User: The target is a YbgC/FadM family acyl-CoA thioesterase from Campylobacterales, and the binder is a nanobody.

Target sequence: MRLRVYYEDTDCGGIVYHANYFKYCERARSEVFFKAHLIPQDQEHAFVIQSLQAQFGAPAMLGDSLEVQTQLLALKKVSVSLQQEIFKITSQKPELLFSMQIKIGFIHLPTKTATRIPPHFVRLLHGLQ

Starting nanobody: EVQLLESGGGEVQPGGSLRLSCAASGFTLGYLFISWYRQAPGKQREWVSTIWSEDDTRYAESVKGRFTISRDNAKNTLYLQMSSLRAEDTAVYYCARVGGSLKDSGLKNPNAVWGQGTLVTVKP

This is the structural model for those sequences.
């Protein structure tokens, strides 16, 4: 998933506010479903973040073009673990700005319990291998 | 298992052409970026070219106008078309799905993937 940094993404000095990297990663995860003409939820279920570990490098700046890369780490019955990386697109080699490992559960919202990821979502998530 | 497998290396005369291939297995090249790197004897591995999502391409200055990166998503294969080859292009060529390490990071990128390399020799 590709994006550009706008004024709305930045705080002091034209530097991307760090919380926006998590938003970019969320957009990239959602785009996997949207490109397949799916929504990553149903009436009673949604994917919910269980944990993440993130590392920040050099900041993205106003006007930078970024690419979010999403890779499957593990796909379990009721959860998925992903590696997400944000690269600056340059005239030279790719520059890694942000790296994250995230674990996401498929949750039945009324009971707040983990439930089996539906087969059509499983098939889609395997494409991130 | 995720694998990258290069092929198409060999010996070539100066000014000659060669096409390298990199077959991906265990994952889809799709909308991910992927790169070519090379390592000449006694030198550090250097970046050659990257193809970003939507087939946007970038090249190292030393290969601009001579090398063309491309991919065929139907075959899940990355290519490097090399032309006007020079002795300085002699190296082992690698395809890679890598982020660079973060400058101040001790964390390994668990999804970094390198091929085994293919040797390109440009005769003197």
């Amino acid at each position: 998933m590709r994006l550009r940094v706008y004024y709305e993404d930045t705080d002091c000095g034209g530097i991307v506010y760090h919380a926006n990297y998590f938003k970019y990663c969320e957009r990239a995860r959602s785009e996997v479903f949207f490109k397949a003409h799916l929504i990553p939820q149903d009436q009673e279920h949604a994917f919910v973040i269980q944990s993440l570990q993130a590392q920040f490098g050099a900041p993205a700046m106003l006007g930078d073009s970024l690419e979010v890369q999403t890779q499957l780490l593990a796909l379990k019955k009721v959860s998925v673990s992903l590696q997400q990386e944000i690269f600056k697109i340059t005239s030279q080699k790719p520059e890694l700005l942000f790296s994250m490992q995230i674990k996401i559960g498929f949750i039945h919202l009324p009971t707040k319990t983990a439930t089996r990821i539906p087969p059509h979502f499983v098939r889609l998530l395997h494409g991130l291998q | 298992e995720v694998q990258l497998l290069e092929s198409g290396g060999g010996e070539v005369q100066p000014g000659g052409s060669l096409r390298l291939s990199c077959a991906a297995s265990g994952f889809t090249l799709g909308y991910l970026f992927i790169s070519w790197y090379r390592q000449a004897p006694g030198k550090q591995r250097e970046w050659v070219s990257t193809i970003w999502s939507e087939d946007d391409t970038r090249y190292a200055e030393s290969v601009k106008g001579r090398f063309t990166i491309s991919r065929d998503n139907a075959k899940n294969t990355l290519y490097l078309q090399m032309s006007s080859l020079r002795a300085e292009d002699t190296a082992v060529y690698y395809c890679a799905r890598v982020g660079g390490s973060l400058k101040d990071s001790g964390l390994k990128n668990p999804n970094a993937v390198w091929g085994q390399g293919t040797l390109v020799t440009v005769k003197p």

How does this design sit on the target?

Reply: It lies across several strands and an adjoining loop. Binder Phe33 in CDR1 and Trp52 in CDR2 share a hydrophobic patch around target Phe87 and Pro94. Beside it, binder Ser53 hydrogen-bonds to target Glu67, and binder Asp56 forms a salt bridge with target Arg2. CDR3 reaches target Gln55, Glu85 and Leu96.

These structures are predictions, and every outcome is inferred from them without any measurement. Numbering runs sequentially along each chain, with no antibody scheme.

User: What does R58Y/L102S do?

Reply: The calculation strongly disfavors it, so the starting design remains the parent sequence. Binder Arg58 in CDR2 hydrogen-bonds to the backbone of target Thr90, while Leu102 in CDR3 rests against target Gln55, Leu96 and Leu97. The variant cannot be placed reliably, so either loss could be responsible.

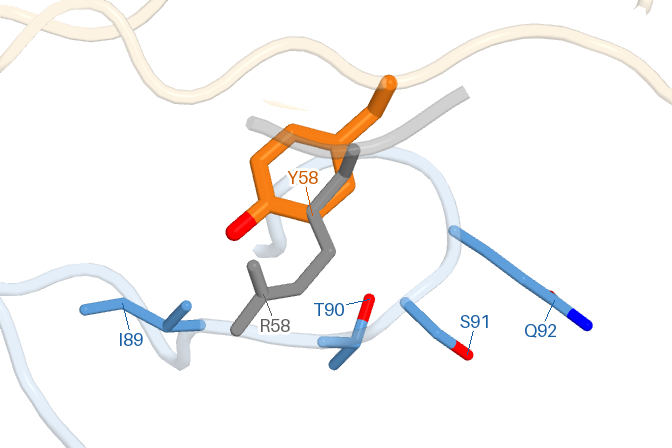
Binder R58Y near target Thr90 and Ser91, with the old side chain gray, the new one orange and target residues blue. The close-ups each come from a single predicted structure, whose polar contacts are dashed; a bond that most other predictions lack is treated as absent in the text.

User: How about L32T/V98E?

Reply: This variant is favored and becomes the parent sequence. In CDR1, Leu32 only leans on target Gln69, whereas threonine adds a hydrogen bond, plausibly a better match for an amide. Position 98 in CDR3 just grazes target Phe87 as either residue.

Elsewhere, binder Tyr31 meets target Gly127, and binder Arg97 bonds to the backbone of target Gln129 as binder Thr28 lets go of it. Neither mutation can be credited alone.

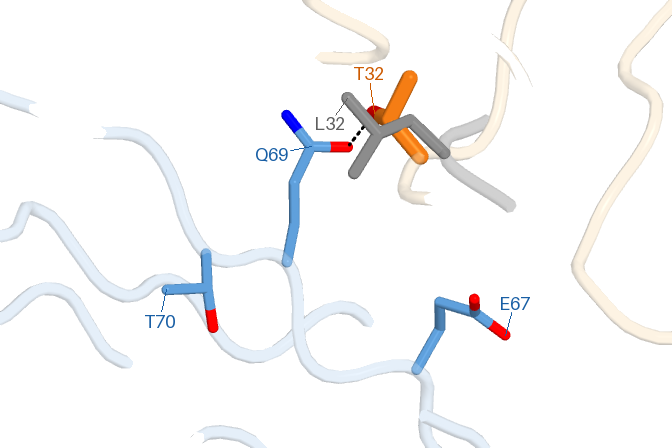
Binder L32T beside target Glu67, Gln69 and Thr70.

User: What happens with F33I/G100T?

Reply: The pair is favored by the calculation, and both mutations carry forward. Binder Ile33 covers the same target residues as phenylalanine: Glu67, Gln69, Phe87 and Pro94. In CDR3, Gly100 has no lasting contact, but Thr100 bonds through its backbone to target Glu85 and lies against target Leu96.

The nanobody also shifts, restoring its Thr28 bond to target Gln129 and linking its Tyr31 backbone to target Gln69, which its Thr32 releases. The gain may reflect the new CDR3 foothold, the reseating or both.

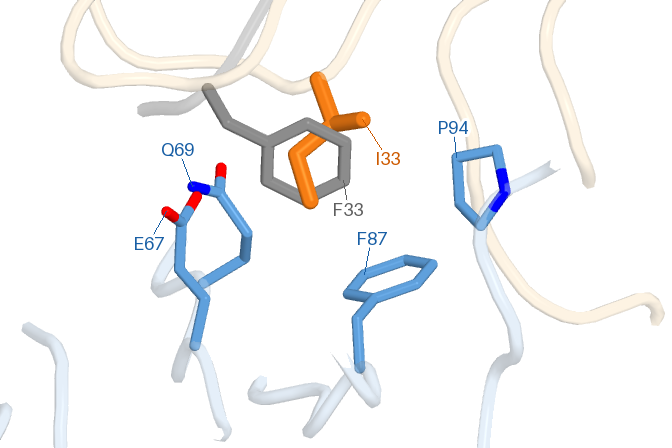
Binder F33I among target Glu67, Gln69, Phe87 and Pro94.

User: And Y31R/N111V?

Reply: The calculation favors it, making it the new parent sequence. Arg31 in CDR1 keeps the backbone bond to target Gln69 and adds a hydrogen bond to the backbone of target Gly127, in a helix. A long, flexible donor seems suited to that reach. Position 111 in CDR3 has no persistent contact just before or after this change, though an indirect effect is possible.

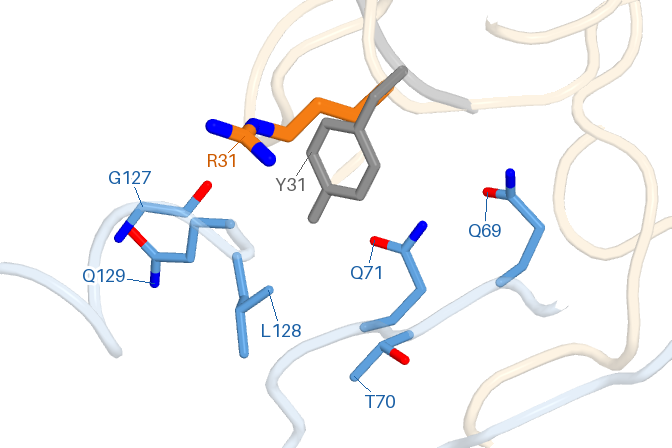
Binder Y31R with target Gln69, Gly127 and Gln129.

User: How does F27V/W52R fare?

Reply: It is heavily disfavored and is not kept. Binder Trp52 spans target Glu67, Phe87, Ile89 and Pro94. Arginine forms a salt bridge with that glutamate, but leaves target Phe87 and Pro94 and brings positive charge close to target Arg2. Lost packing and repulsion probably outweigh the new pairing. In CDR1, Val27 also gives up a faint contact with target Gln129.

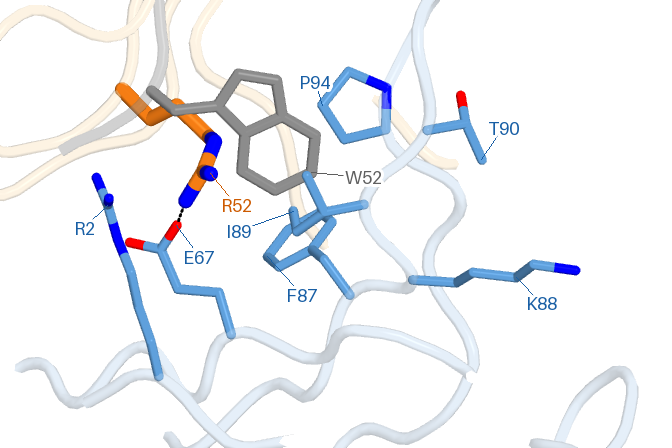
Binder W52R near target Arg2, Glu67, Phe87 and Ile89.

User: What about S35R/E54I?

Reply: Strongly disfavored by the calculation, it leaves the parent sequence unchanged. In the parent, Glu54 in CDR2 forms a salt bridge with target Arg2, and Ser35 in CDR1 brushes target Pro94. Isoleucine cannot pair with a charge, and arginine may crowd the serine's space. Both ideas are tentative because no dependable binding arrangement emerges.

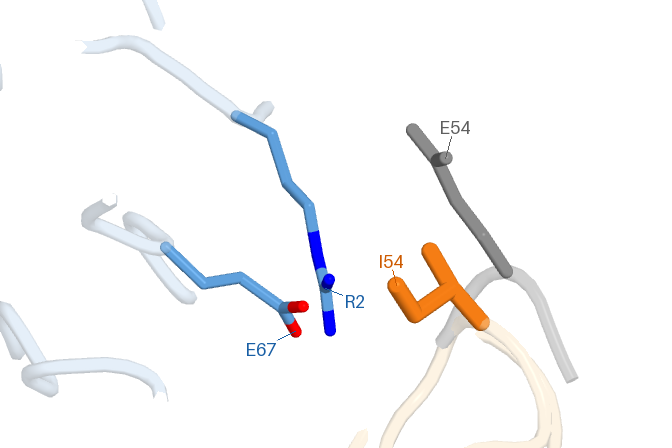
Binder E54I beside target Arg2 and Glu67.

User: What comes of R31Y/T32H?

Reply: This variant is disfavored, so the parent sequence stays. Binder Tyr31 rests on target Gly127 but lacks both hydrogen bonds made by Arg31. Binder His32 presses more closely on target Gln69 and Gln71 than threonine does. CDR2 gains backbone bonds through Ser53, yet its Glu54 loses the salt bridge to target Arg2. The new contacts apparently fail to repay the losses.

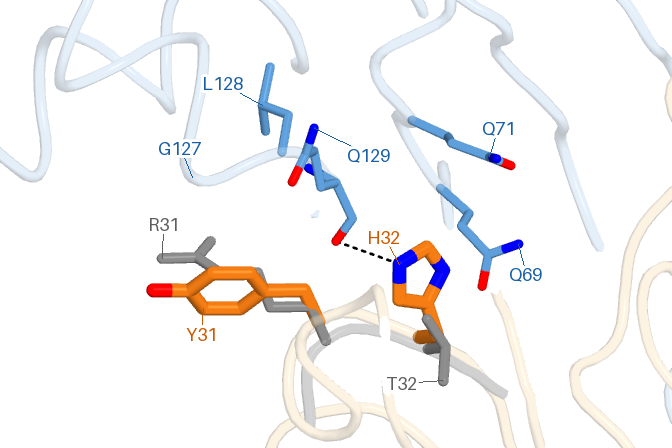
Binder R31Y/T32H with target Gln69, Gln71 and Gly127.

User: And G99R/G106L, both in CDR3?

Reply: The calculation disfavors the pair, and it is dropped. Binder Gly99 skims target Glu85, Phe87 and Leu96, while arginine there hydrogen-bonds to target Gln71. Binder position 106 stays uninvolved. Although binder Leu102 gains packing, binder Thr100 loses its backbone bond to target Glu85, suggesting that one or both glycines permit a useful loop shape.

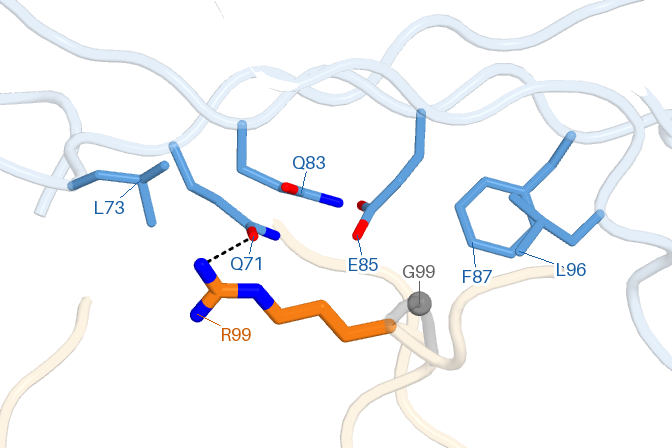
Binder G99R near target Gln71, Glu85, Phe87 and Leu96.

User: What is the effect of W52V/E54G?

Reply: It is disfavored and set aside. Binder Val52 still reaches target Glu67 and Ile89, but not Phe87 or Pro94, and binder Gly54 has no side chain to pair with target Arg2. CDR2 thus loses hydrophobic coverage and a salt bridge together, which new contacts from binder Arg58 and Arg97 do not seem to offset.

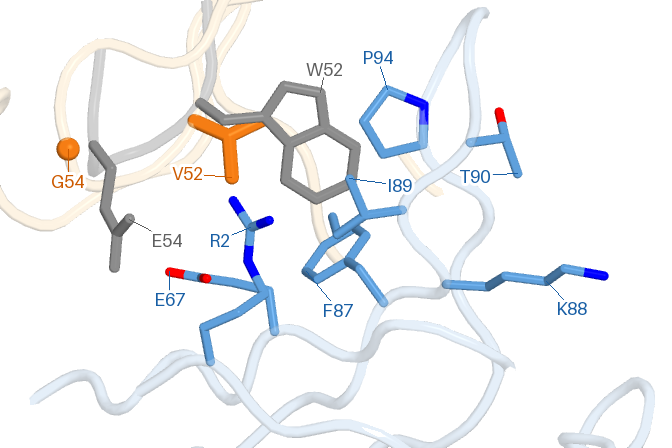
Binder W52V/E54G with target Arg2, Glu67, Phe87, Ile89 and Pro94.

User: How does D56Q/S105L compare?

Reply: The parent sequence is favored over this variant and stays. At binder position 56, glutamine turns the salt bridge with target Arg2 into a hydrogen bond from a neutral group. In CDR3, Leu105 meets target Gln55, where serine has no regular partner. A likely reading is that the negative charge is worth more than this added packing.

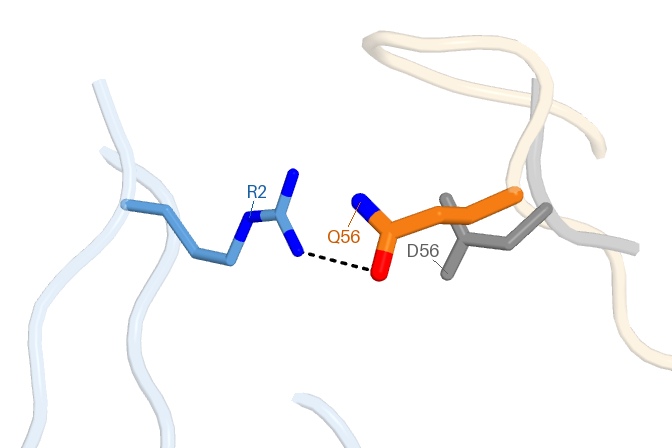
Binder D56Q beside target Arg2.

User: What about S53K/D56W?

Reply: It is disfavored by a wide margin, and neither mutation is retained. Binder Lys53 replaces serine's hydrogen bond to target Glu67 with a salt bridge, but sits near the like-charged target Arg2. Binder Trp56 abandons that arginine for target Ile89, Gln92, Lys93 and Pro94.

The nanobody moves, and CDR1 loses bonds to target Gly127 and Gln129. Upsetting the charges in CDR2 may therefore disturb distant parts of the interface.

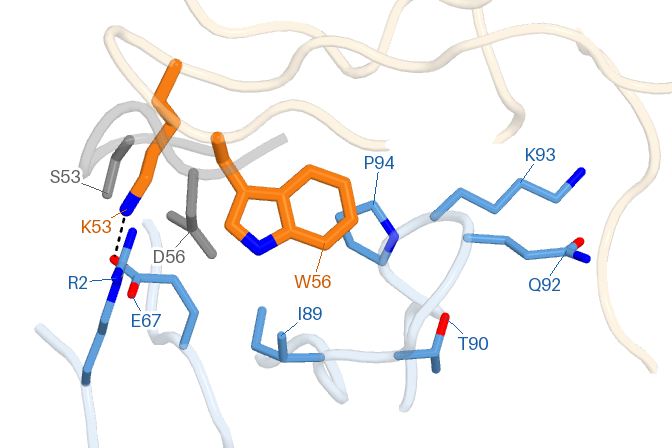
Binder S53K/D56W among target Arg2, Glu67, Ile89 and Pro94.

User: And R58F/R97I?

Reply: The calculation strongly disfavors this variant, so it is discarded. Binder Phe58 lies along target Ile89, Thr90 and Ser91, but its ring cannot donate arginine's hydrogen bond to that loop's backbone. In CDR3, Ile97 loses a glancing contact with target Gln71, and binder Arg31 also releases target Gly127. Packing appears to be a poor substitute for these polar links.

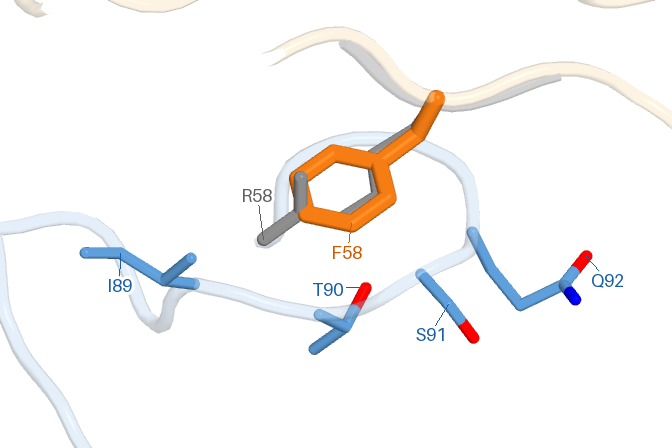
Binder R58F alongside target Ile89, Thr90, Ser91 and Gln92.

User: What does I33K/S105T do?

Reply: It is sharply disfavored, and the parent sequence holds. Binder Lys33 keeps isoleucine's contacts with target Phe87 and Pro94 but loses those with Glu67 and Gln69. Backbone bonds from binder Thr28 and Arg31 disappear too. Binder position 105 stays unengaged, so a charge placed against the hydrophobic patch is the likelier cause.

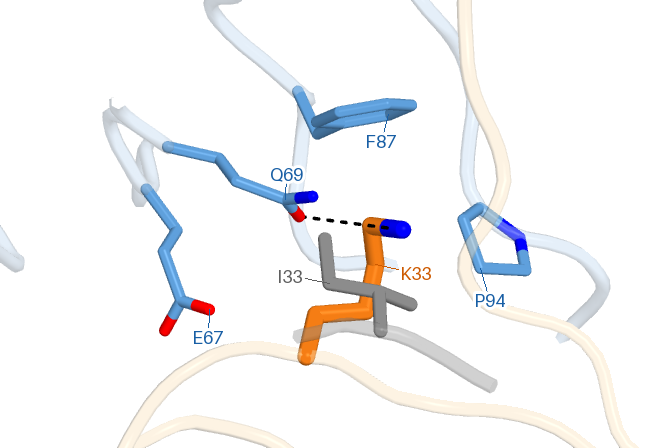
Binder I33K among target Glu67, Gln69, Phe87 and Pro94.

User: How about W52Y/A112G?

Reply: The calculation disfavors it, and it is not adopted. Binder Tyr52 retains target Glu67, Ile89 and Pro94, but its smaller ring misses Phe87. Position 112 in CDR3 has no stable contact either way. Several backbone bonds rearrange, and binder Glu54 parts from target Arg2. Aromatic character alone may not be enough to replace tryptophan.

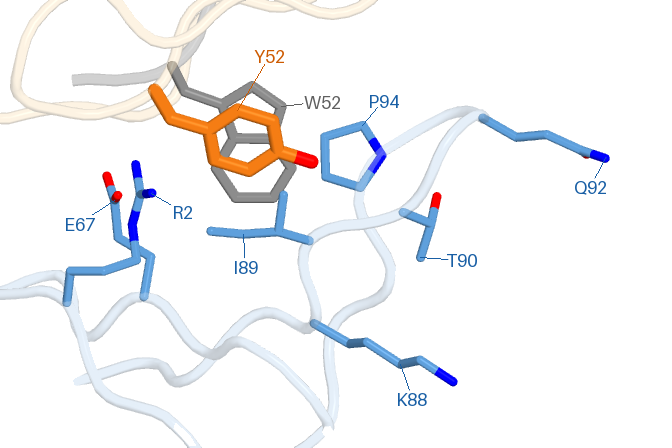
Binder W52Y near target Glu67, Ile89 and Pro94.

User: What happens with F27L/W52H?

Reply: This pair is disfavored relative to the parent sequence, which stands. Binder Leu27 grazes target Gln129 much as phenylalanine does. Binder His52 hydrogen-bonds to target Glu67 and keeps target Ile89 and Pro94, but loses Phe87. New polar contacts, including a salt bridge from binder Arg97 to target Glu85, seemingly cannot make up for the smaller ring.

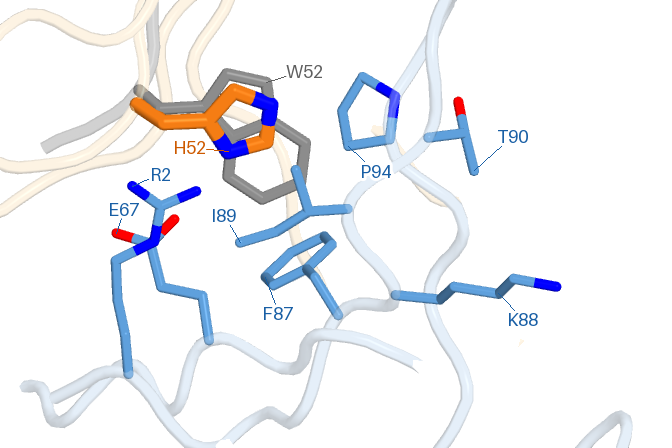
Binder W52H with target Glu67, Phe87, Ile89 and Pro94.

User: And R31F/W52I?

Reply: It is disfavored by the calculation and goes no further. Binder Phe31 trades the hydrogen bonds to target Gln69 and Gly127 for marginal contacts. Binder Ile52 touches target Glu67, Ile89 and Pro94 without reaching Phe87, and the salt bridge from binder Glu54 to target Arg2 breaks. Either mutation could account for the decline.

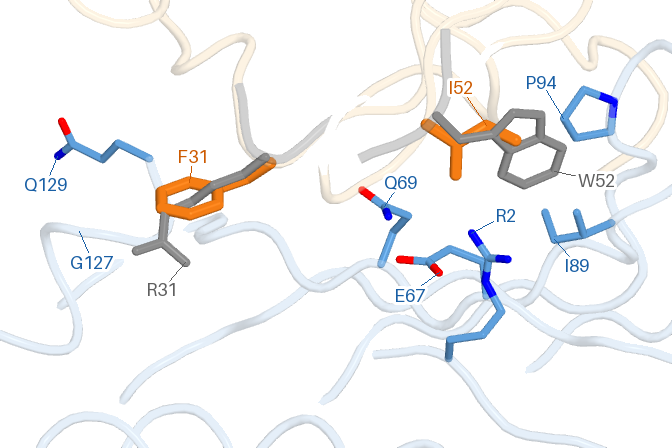
Binder R31F/W52I with target Glu67, Gln69, Ile89, Pro94 and Gly127.

User: How does T28E/W52Q fare?

Reply: The calculation heavily disfavors it, leaving the parent sequence in place. In the parent, Thr28 in CDR1 holds the backbone of target Gln129 through both its own backbone and its hydroxyl. Glutamate lacks that hydroxyl, and glutamine lacks the broad face of binder Trp52. The variant has no trustworthy placement, so contacts cannot separate these effects.

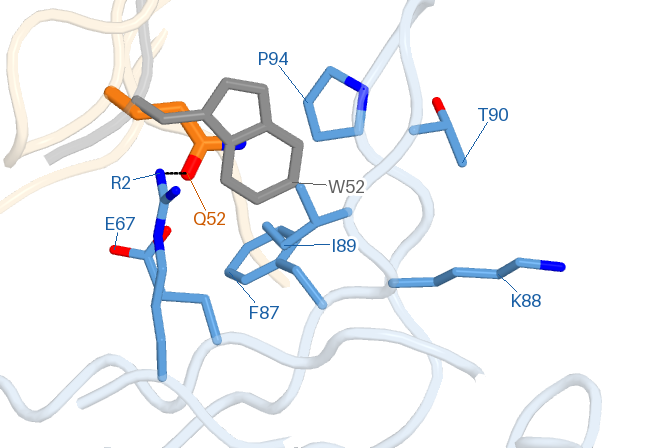
Binder W52Q near target Glu67, Phe87, Ile89 and Pro94.

User: Which design is best overall?

Reply: The one carrying Y31R/L32T/F33I/V98E/G100T/N111V is strongly favored over the start, and its interface is predicted with confidence.

Its sequence: EVQLLESGGGEVQPGGSLRLSCAASGFTLGRTIISWYRQAPGKQREWVSTIWSEDDTRYAESVKGRFTISRDNAKNTLYLQMSSLRAEDTAVYYCAREGTSLKDSGLKNPVAVWGQGTLVTVKP

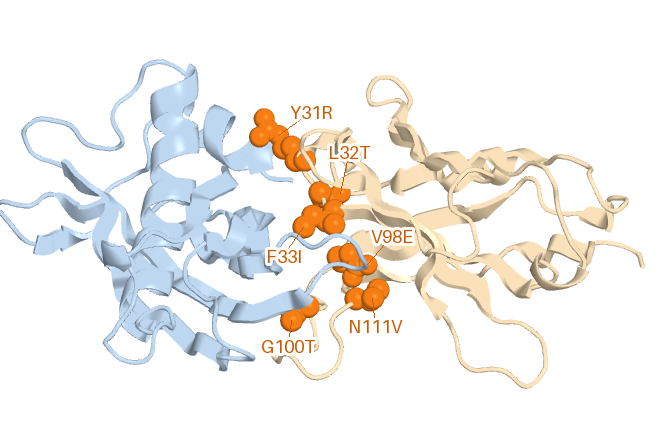
The whole final complex, with the target pale blue, the binder pale orange and side chains that differ from the start as orange spheres.

User: What does this target want from a binder?

Reply: The predictions favor a hydrophobic center with polar anchors around it, although the paired mutations make each position's role an inference. Binder Ile33 and Trp52 cover target Phe87 and Pro94. Every variant replacing that tryptophan is disfavored, and no substitute that can be placed packs against target Phe87.

In CDR2, they favor acidic Glu54 and Asp56 facing target Arg2, a small hydroxyl at binder position 53 for target Glu67, and binder Arg58 as a donor to the backbone of target Thr90. In CDR1, Thr28 and Arg31 supply hydrogen bonds to the target's backbone at Gln129 and Gly127. In CDR3, Thr100 bonds to target Gln83, Glu85 and Ser99, while the binder's nonpolar Leu107 and Pro110 cover target Leu96.

The predictions argue against a positive charge at binder positions 33, 52 or 53, against aromatic rings in place of binder Arg31 or Arg58, and against enlarging binder Gly99 and Gly106 together. They favor adding contacts while the central packing and the acidic pairing with target Arg2 stay intact.